Mutating a nanobody against a CobE/GbiG domain protein

The target is a CobE/GbiG C-terminal domain-containing protein from Actinomycetes.

Target sequence: MIVVGVGASRGVTAEELLDLVQDTLAGLGLELRAVGRLATVEGKGDEEGLVEAARVLGVPLVTHSAAALAAVNVPNPSDAALAAVGTPSVCEAAALIETGAHLLVPKRRSSPSNGPALCTIAVARTAEHPSKENHP

Starting nanobody, numbered sequentially along the chain: EVQLVESGGGLVQAGGSLRLFCAASGFPVDSDIIAWLRQAPGKRREWVALIGFLDNVLYADSVKDRFTISRDNAKNTVSLQMNSLKPEDTAIYFCARGLQGYRQLWGQGTQVTVSS

Co-folded model of the target and the binder:
Amino acid sequence: MIVVGVGASRGVTAEELLDLVQDTLAGLGLELRAVGRLATVEGKGDEEGLVEAARVLGVPLVTHSAAALAAVNVPNPSDAALAAVGTPSVCEAAALIETGAHLLVPKRRSSPSNGPALCTIAVARTAEHPSKENHP
Amino acid sequence: EVQLVESGGGLVQAGGSLRLFCAASGFPVDSDIIAWLRQAPGKRREWVALIGFLDNVLYADSVKDRFTISRDNAKNTVSLQMNSLKPEDTAIYFCARGLQGYRQLWGQGTQVTVSS
């Protein structure tokens, strides 16, 4: 399962986030249908752009506490982010927090045509749990 | 190959309506996000509407409540119903698989001109 971890500033649009996700997955030869969930930090679970992006993708938006994310080892930590939000990288930690996750793409920043970049993502692959059940 | 062909553009008076069609070949229209974008003369291309998985839709603020995107899987098409058209809606309209600019053009687009 593909997990997209998201770090976002207030006011990010679904269009900006979806554009970044699609561009990033295209570089891996993956289609948007491959995404199994979006993941981020608590407090962003009601950020409209993230909620709308998850809805368009047809996937859940999952949140994790800042404390849980702070415990995740990430390849691109930031002292400024750690000081400001208590976790060294929201998008990478959220992508990697699930058991057996392997990072496919480290932190990438959006490139909107107008204004500052308001989001980052990281892409991880996790073990697929529901499709491997052999219960009948 | 992915192919997307836009049609249904034309000249319409302000306040009028127009319906655009995007015909897809090479993939099912429900297998990815399909978007409508537009580019007015001298302006950057901008996102207008999109339809995602399970027919979830999203609109740019400038067209919300006036435009409606829908999908017809039997005809493998996506359409854009445009109501209450304004002169500022004048643009070439493109459909694309996804939102990325370099990948939304698989034909020439369809011109919409709204006269006052």
């Amino acid at each position: 399962m593909i997990v997209v971890g998201v770090g976002a500033s207030r006011g990010v649009t679904a269009e900006e986030l979806l554009d970044l996700v699609q561009d990033t997955l295209a570089g891996l030869g993956l289609e948007l249908r491959a995404v199994g969930r979006l993941a981020t930090v608590e407090g962003k679970g009601d950020e409209e752009g993230l909620v709308e992006a998850a809805r368009v993708l047809g996937v859940p938006l999952v949140t994790h506490s800042a404390a849980a994310l702070a415990a995740v080892n990430v390849p691109n930590p930031s002292d400024a982010a750690l000081a400001a939000v208590g976790t060294p990288s929201v998008c990478e930690a959220a992508a990697l927090i699930e058991t057996g996750a392997h990072l496919l793409v480290p932190k990438r920043r959006s490139s909107p045509s107008n204004g500052p970049a308001l989001c980052t993502i990281a892409v991880a692959r996790t073990a697929e749990h529901p499709s491997k059940e052999n219960h009948p | 190959e992915v192919q997307l062909v836009e049609s249904g553009g034309g000249l319409v008076q302000a306040g009028g309506s127009l319906r655009l069609f995007c015909a897809a070949s090479g993939f099912p229209v429900d297998s990815d996000i399909i978007a409508w974008l537009r580019q007015a003369p001298g302006k950057r291309r901008e996102w207008v509407a999109l339809i995602g998985f399970l027919d979830n839709v999203l609109y740019a603020d400038s067209v919300k409540d006036r435009f409606t995107i829908s999908r017809d899987n039997a005809k493998n098409t996506v359409s854009l119903q445009m109501n209450s058209l304004k002169p500022e809606d004048t643009a070439i309209y493109f459909c694309a698989r996804g939102l990325q600019g370099y990948r939304q053009l698989w034909g020439q687009g369809t011109q919409v001109t709204v006269s006052s």

All structures and binding effects here are inferred by computation, and none is measured.

Problem: The starting nanobody is our first baseline, the design a mutant has to beat. What does S31N/D32E, in CDR1, do to it?

Solution: The pair is expected to hurt. In the baseline, S31 only grazes the target's R33, and D32 sits near the target's E31, which shares its negative charge. Glutamate keeps that charge on a longer arm. The mutant cannot be placed reliably on the target, so we cannot blame either mutation alone, and we keep neither.

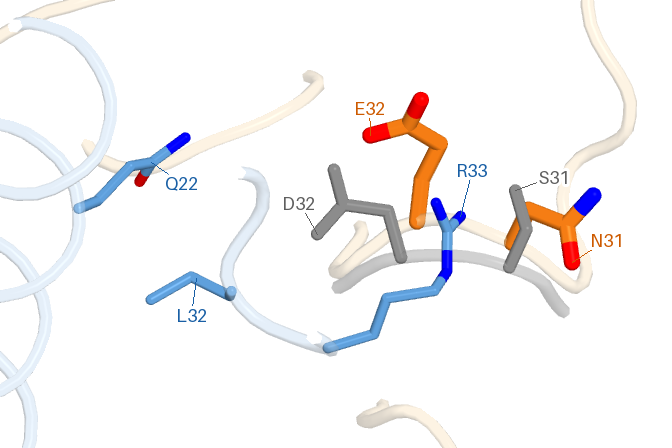
S31N/D32E near target Q22, L32 and R33, with old side chains gray, new ones orange and target residues blue. Dashes in these pictures mark polar contacts in a single prediction; only those that persist from model to model count as bonds in the text.

Problem: L54V shortens a hydrophobic side chain in CDR2. Does it matter?

Solution: It is predicted to be deleterious, and the baseline stands. L54 has no lasting contact with the target, yet the mutant lacks a dependable binding pose. The contacts do not explain this. Valine branches close to the backbone and might alter the loop's shape.

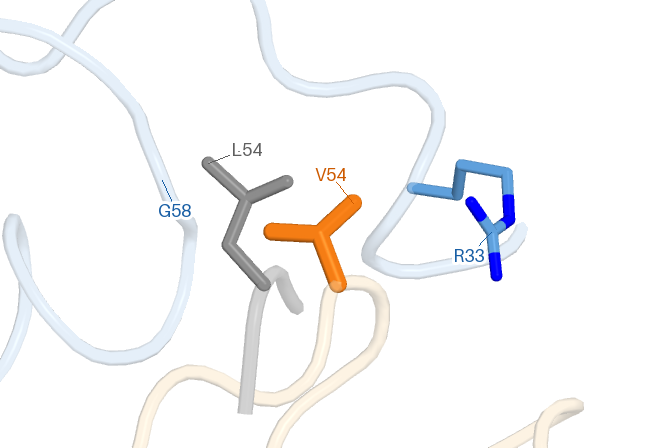
L54V with target R33 and G58.

Problem: Next door in CDR2, F53H trades a phenyl ring for a smaller, polar one. What should we expect?

Solution: This mutation is expected to help. H53 lies against the target's L32, R33 and L57 as F53 does, although a backbone hydrogen bond to target V56 disappears. Elsewhere, the binder's I33 moves from target V56 to L18 and Q22, its L50 gains target L18, and its L99 loses a backbone hydrogen bond to target Q22. Histidine may suit a site that is part greasy and part charged, or the gain may come from this resettling. F53H joins the baseline.

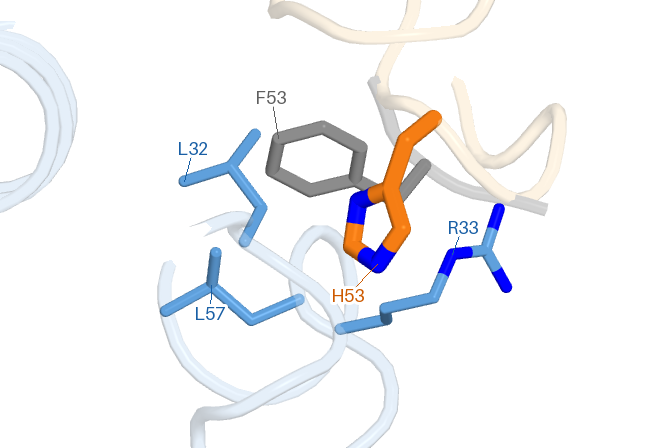
F53H beside target L32, R33 and L57, with the two binders superimposed.

Problem: Is there room for L58W, which puts the largest side chain into CDR2?

Solution: The mutation is predicted to be strongly deleterious. L58 rests against the target's E52 in the starting design, and with tryptophan no convincing complex emerges. The rigid double ring plausibly crowds the target helix. We keep leucine.

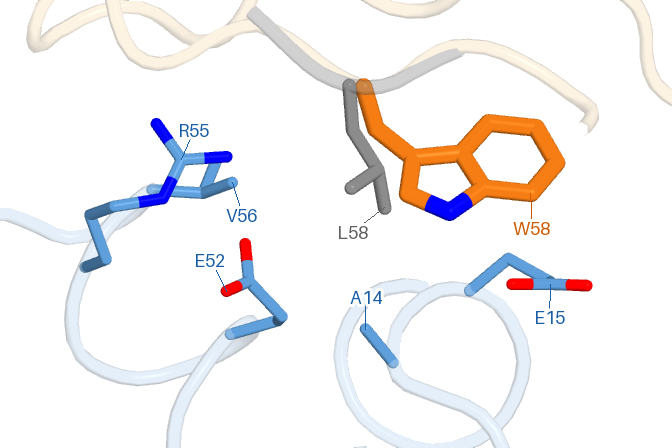
L58W superimposed beside target A14, E15, E52, R55 and V56.

Problem: Back in CDR1, what happens when D32Y replaces an acid with an aromatic ring?

Solution: It is expected to help greatly. D32 merely brushes the target's Q22 and L32, whereas Y32 packs against that glutamine. In CDR3, R103 gains packing, a backbone hydrogen bond and a salt bridge with target D23, while the binder's Y102 gives up its contacts with target D23 and A26. A broad, uncharged ring probably suits this acidic face better than a carboxylate does, and the distant salt bridge may share in the gain. We carry D32Y forward.

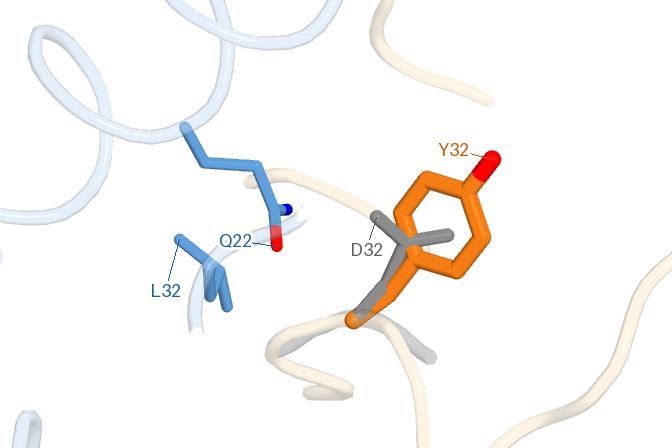
D32Y with target Q22 and L32.

Problem: How does a smaller residue fare at CDR2 position 58, in L58V?

Solution: It is predicted to be deleterious. In the current baseline, L58 lightly touches the target's A14, E15, E52, R55 and V56. Valine settles against target A14. In the framework, R45 gains a backbone hydrogen bond to target N114, but W47 loses its hydrogen bond to target E15. Since both a larger and a smaller residue do worse, leucine may act as a spacer, and it stays.

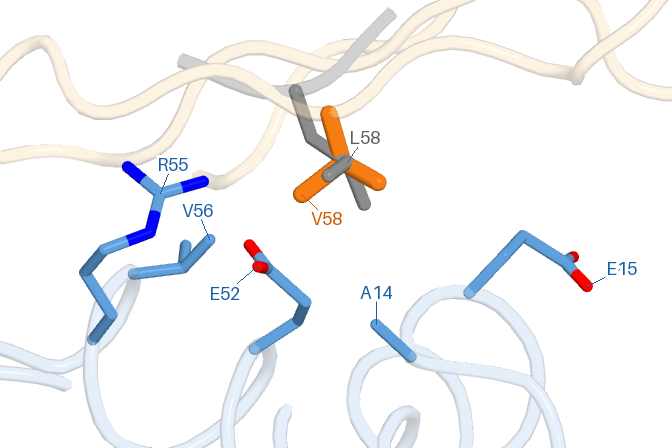
L58V among target A14, E15, E52, R55 and V56.

Problem: What does the same shortening do in CDR3, as L99V?

Solution: Here it is predicted to be neutral. Valine preserves leucine's packing against the target's E15 and D19, as well as the backbone hydrogen bond to D19, which needs no particular side chain. The binder's R103 loses its backbone bond to target D23 and its contact with A26, but also escapes the like charge of target R108. With no net gain, the baseline is unchanged.

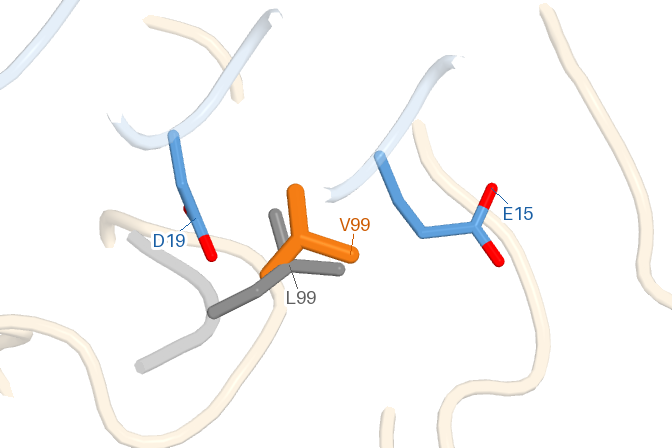
L99V with target E15 and D19.

Problem: V57T swaps a methyl for a hydroxyl in CDR2. Does the added polarity count?

Solution: It is expected to make little difference. Both residues hydrogen-bond to the target's R55 through their backbone, which probably explains why a side chain of similar shape serves equally well. The binder's D30 loses a backbone bond to target R33 without evident cost. We retain V57.

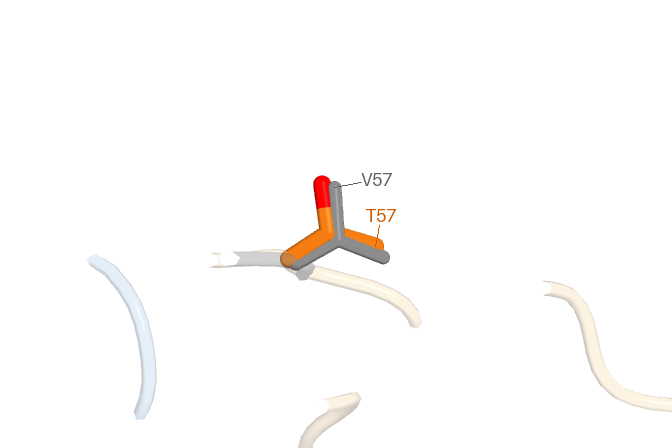
V57T, with no target residue near enough to be drawn.

Problem: Consider L50N/H53F, which puts a polar amide in CDR2 and restores the original phenylalanine. Which way does it go?

Solution: The pair is expected to hurt badly. In the baseline, L50 covers the target's L18 and V56, and H53 meets target L32, R33 and L57. The mutant has no trustworthy pose. Asparagine is likely a poor partner for two hydrophobic residues, and phenylalanine has already done worse than histidine, but we cannot divide the loss between them. Both are dropped.

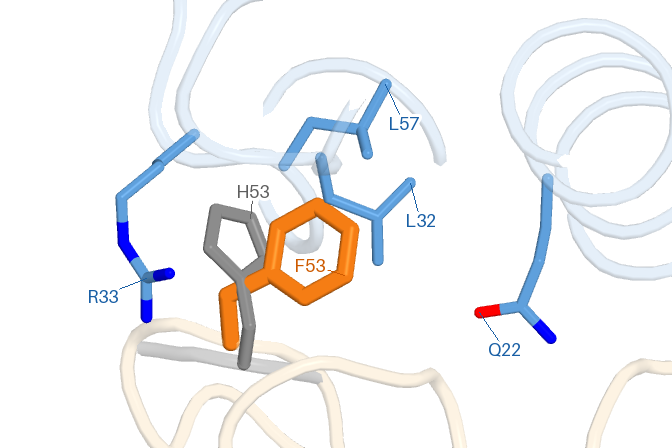
H53F superimposed beside target Q22, L32, R33 and L57.

Problem: H53V/L99Y removes a ring from CDR2 and adds one to CDR3. What is the balance?

Solution: This mutant is predicted to be strongly deleterious and is set aside. Its position on the target is uncertain, so we can reason only from the baseline. Valine may be too short to span the target's L32, R33 and L57, while tyrosine may be too bulky beside target E15 and D19. Either or both could be responsible.

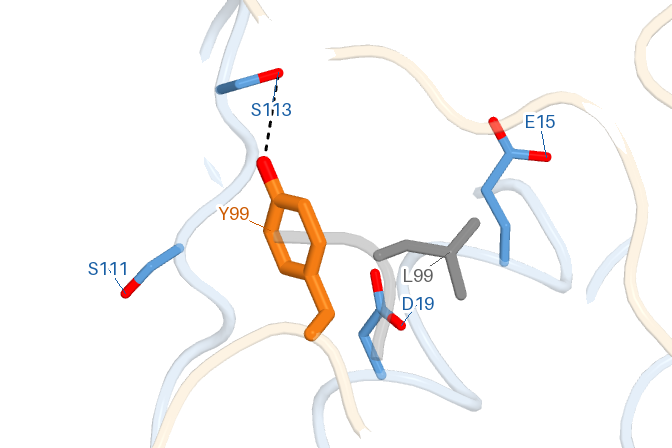
L99Y near target E15, D19, S111 and S113.

Problem: What about adding charges, an acid in CDR1 and a base in CDR3, with S31E/L99K?

Solution: The combination is predicted to be neutral. K99 forms a salt bridge with the target's E15 and keeps the backbone bond to D19, though it no longer packs there. The binder's Q100 shifts from target P112 toward D19 and S111. However, the binder's new E31 lies near the target's own E31, and hydrogen bonds from binder D30 to target R33 and binder W47 to target E15 vanish. Gains and losses may cancel, and the baseline stays.

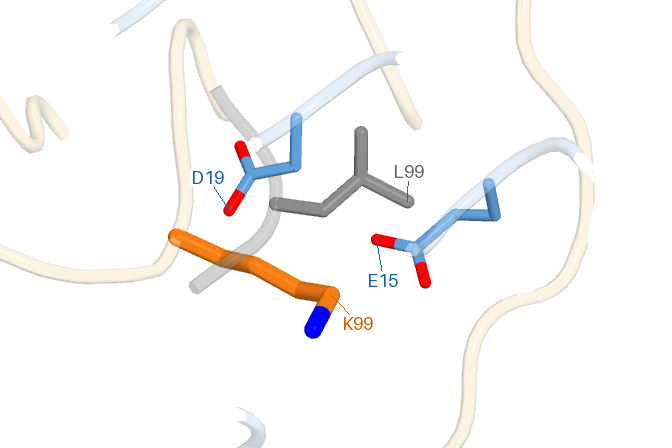
L99K with target E15 and D19.

Problem: S31D/H53L pairs a shorter acid in CDR1 with an aliphatic residue in CDR2. How does it compare?

Solution: It is expected to hurt severely, and we discard it. No reliable complex is available to inspect. Aspartate could be repelled by the target's E31, which serine only skims, and leucine lacks the flat, polar ring that H53 presents to target L32, R33 and L57. Neither explanation is tested separately.

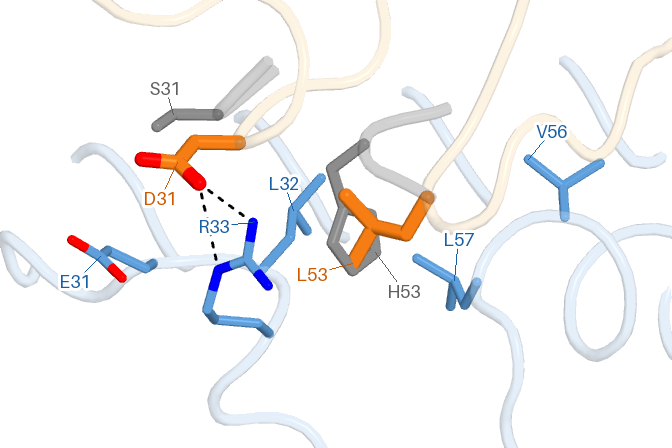
S31D/H53L near target E31, L32, R33, V56 and L57.

Problem: Tyrosine is both aromatic and polar. What does H53Y do on its own in CDR2?

Solution: It is predicted to be strongly deleterious. Y53 still lies against the target's L32 and R33, but exchanges packing on L57 for a hydrogen bond to that residue's backbone. The binder's R103 also leaves target A26. These modest changes do not fully explain so large a loss. Since phenylalanine also trails histidine, the site seems to prefer the smaller ring, which we keep.

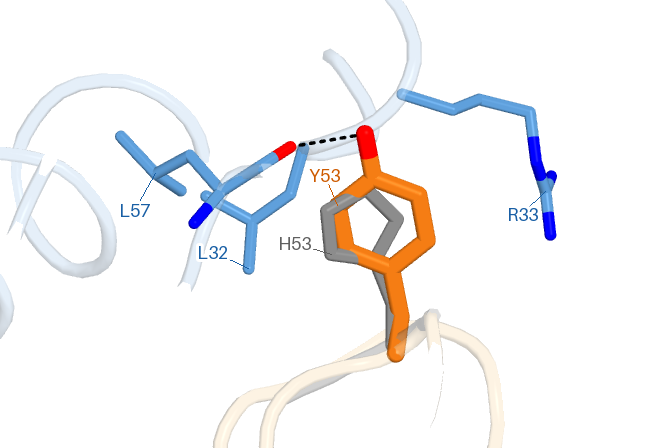
H53Y with target L32, R33 and L57.

Problem: R97D reverses a charge at the start of CDR3. What follows?

Solution: The reversal is expected to hurt. R97 makes only glancing contact with the target's Q22, and D97 gains a backbone hydrogen bond there. Further along the loop, though, Y102 moves onto target D19 and D23, while the binder's R103 loses its salt bridge, packing and backbone bond with D23. An extra negative charge facing an acidic helix may rearrange the loop at the expense of that anchor. R97 remains.

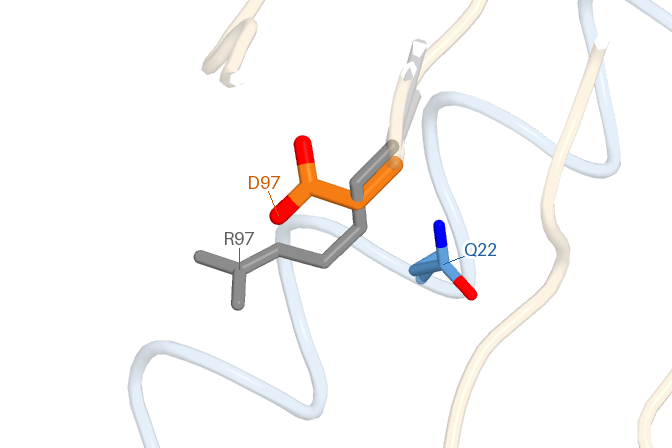
R97D with target Q22.

Problem: What if CDR2 position 50 grows an aromatic ring, as in L50Y?

Solution: The mutation is predicted to be highly deleterious. Leucine fits against the target's L18 and V56, whereas the tyrosine mutant finds no well-defined placement. A long ring tipped with a hydroxyl may overfill this hydrophobic patch. We keep L50.

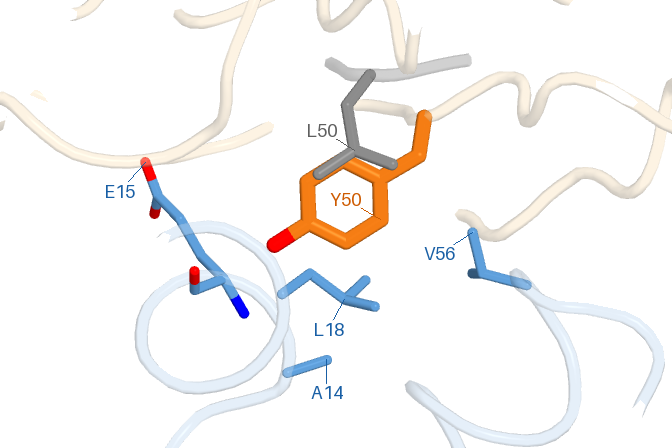
L50Y near target A14, E15, L18 and V56.

Problem: G52S/Y102P gives a CDR2 glycine a side chain and puts proline in CDR3. What comes of it?

Solution: The pair is predicted to be beneficial. G52 hardly reaches the target's V56, but S52 packs against it and hydrogen-bonds to its backbone. P102 likewise rests on target D23, which Y102 only grazes, and the binder's R103 adds a hydrogen bond to the D23 backbone. Some packing is lost, as binder I33, L50 and N56 release target Q22, V56 and R55, respectively. Both mutations restrict backbone freedom and may steady their loops, though neither can be credited alone. Together they enter the baseline.

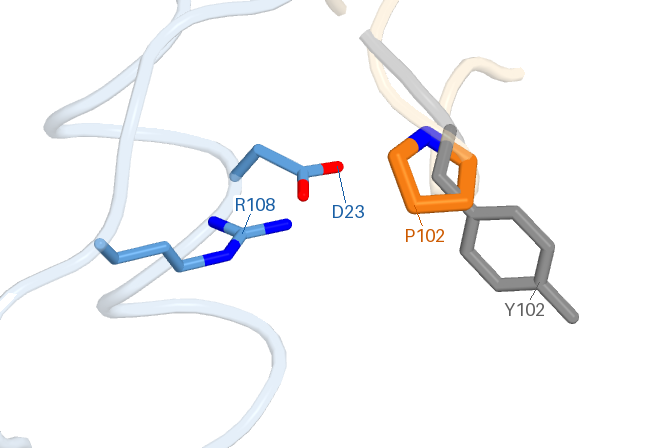
Y102P with target D23 and R108.

Problem: I33L/L54V makes a conservative change in each of CDR1 and CDR2. What is their joint effect?

Solution: It is predicted to be neutral. Like isoleucine, L33 contacts the target's L18 and L32 and makes a backbone hydrogen bond to Q22, and it adds packing on Q22. V54 stays at the fringe, near target L57 and G58. Hydrogen bonds from binder D30 to target R33 and binder N56 to target V56 are lost. The earlier cost of L54V may be offset by I33L or absent in this baseline, and we cannot tell which. Neither is adopted.

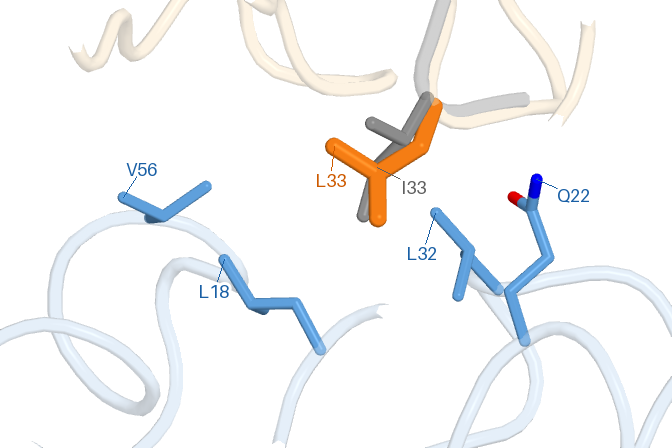
I33L with target L18, Q22, L32 and V56.

The best design overall carries D32Y/G52S/F53H/Y102P. It is predicted to be far better than the start, and its interface is modelled with confidence.

Final sequence: EVQLVESGGGLVQAGGSLRLFCAASGFPVDSYIIAWLRQAPGKRREWVALISHLDNVLYADSVKDRFTISRDNAKNTVSLQMNSLKPEDTAIYFCARGLQGPRQLWGQGTQVTVSS

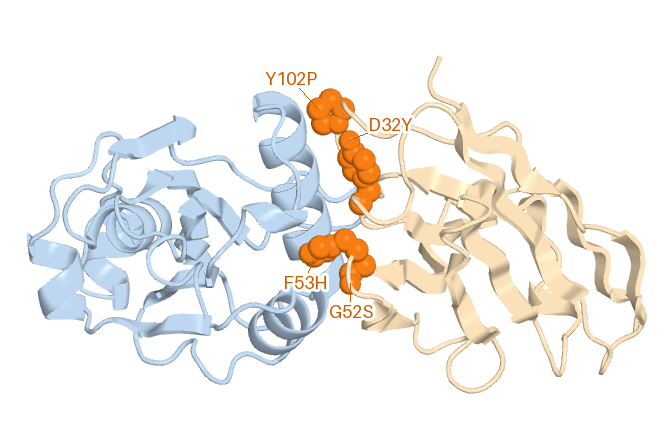
The whole final complex, with the target pale blue, the binder pale orange and side chains that differ from the start as orange spheres.

What, then, does this target want? Along its acidic helix, the predictions favor tyrosine at binder position 32 against target Q22, W47 against target E15, and R103 in a salt bridge with target D23. The backbone of binder residues 99 to 101 holds target D19, and position 99 accepts valine as well as leucine. Over the hydrophobic patch, they favor medium aliphatic side chains at binder positions 33 and 50 against target L18, and histidine at 53 against target L32, R33 and L57. The binder's S52 and P102 are favored as a pair, meeting target V56 and D23.

The predictions argue against bulky rings at binder positions 50 and 58, shrinking L58, and replacing H53 with a larger ring. They also disfavor acids at binder positions 32 and 97, where an acid goes with the absence of the salt bridge to target D23. A new hydrogen bond or salt bridge is not enough to promise a predicted gain, so weigh each against what the rest of the interface gives up.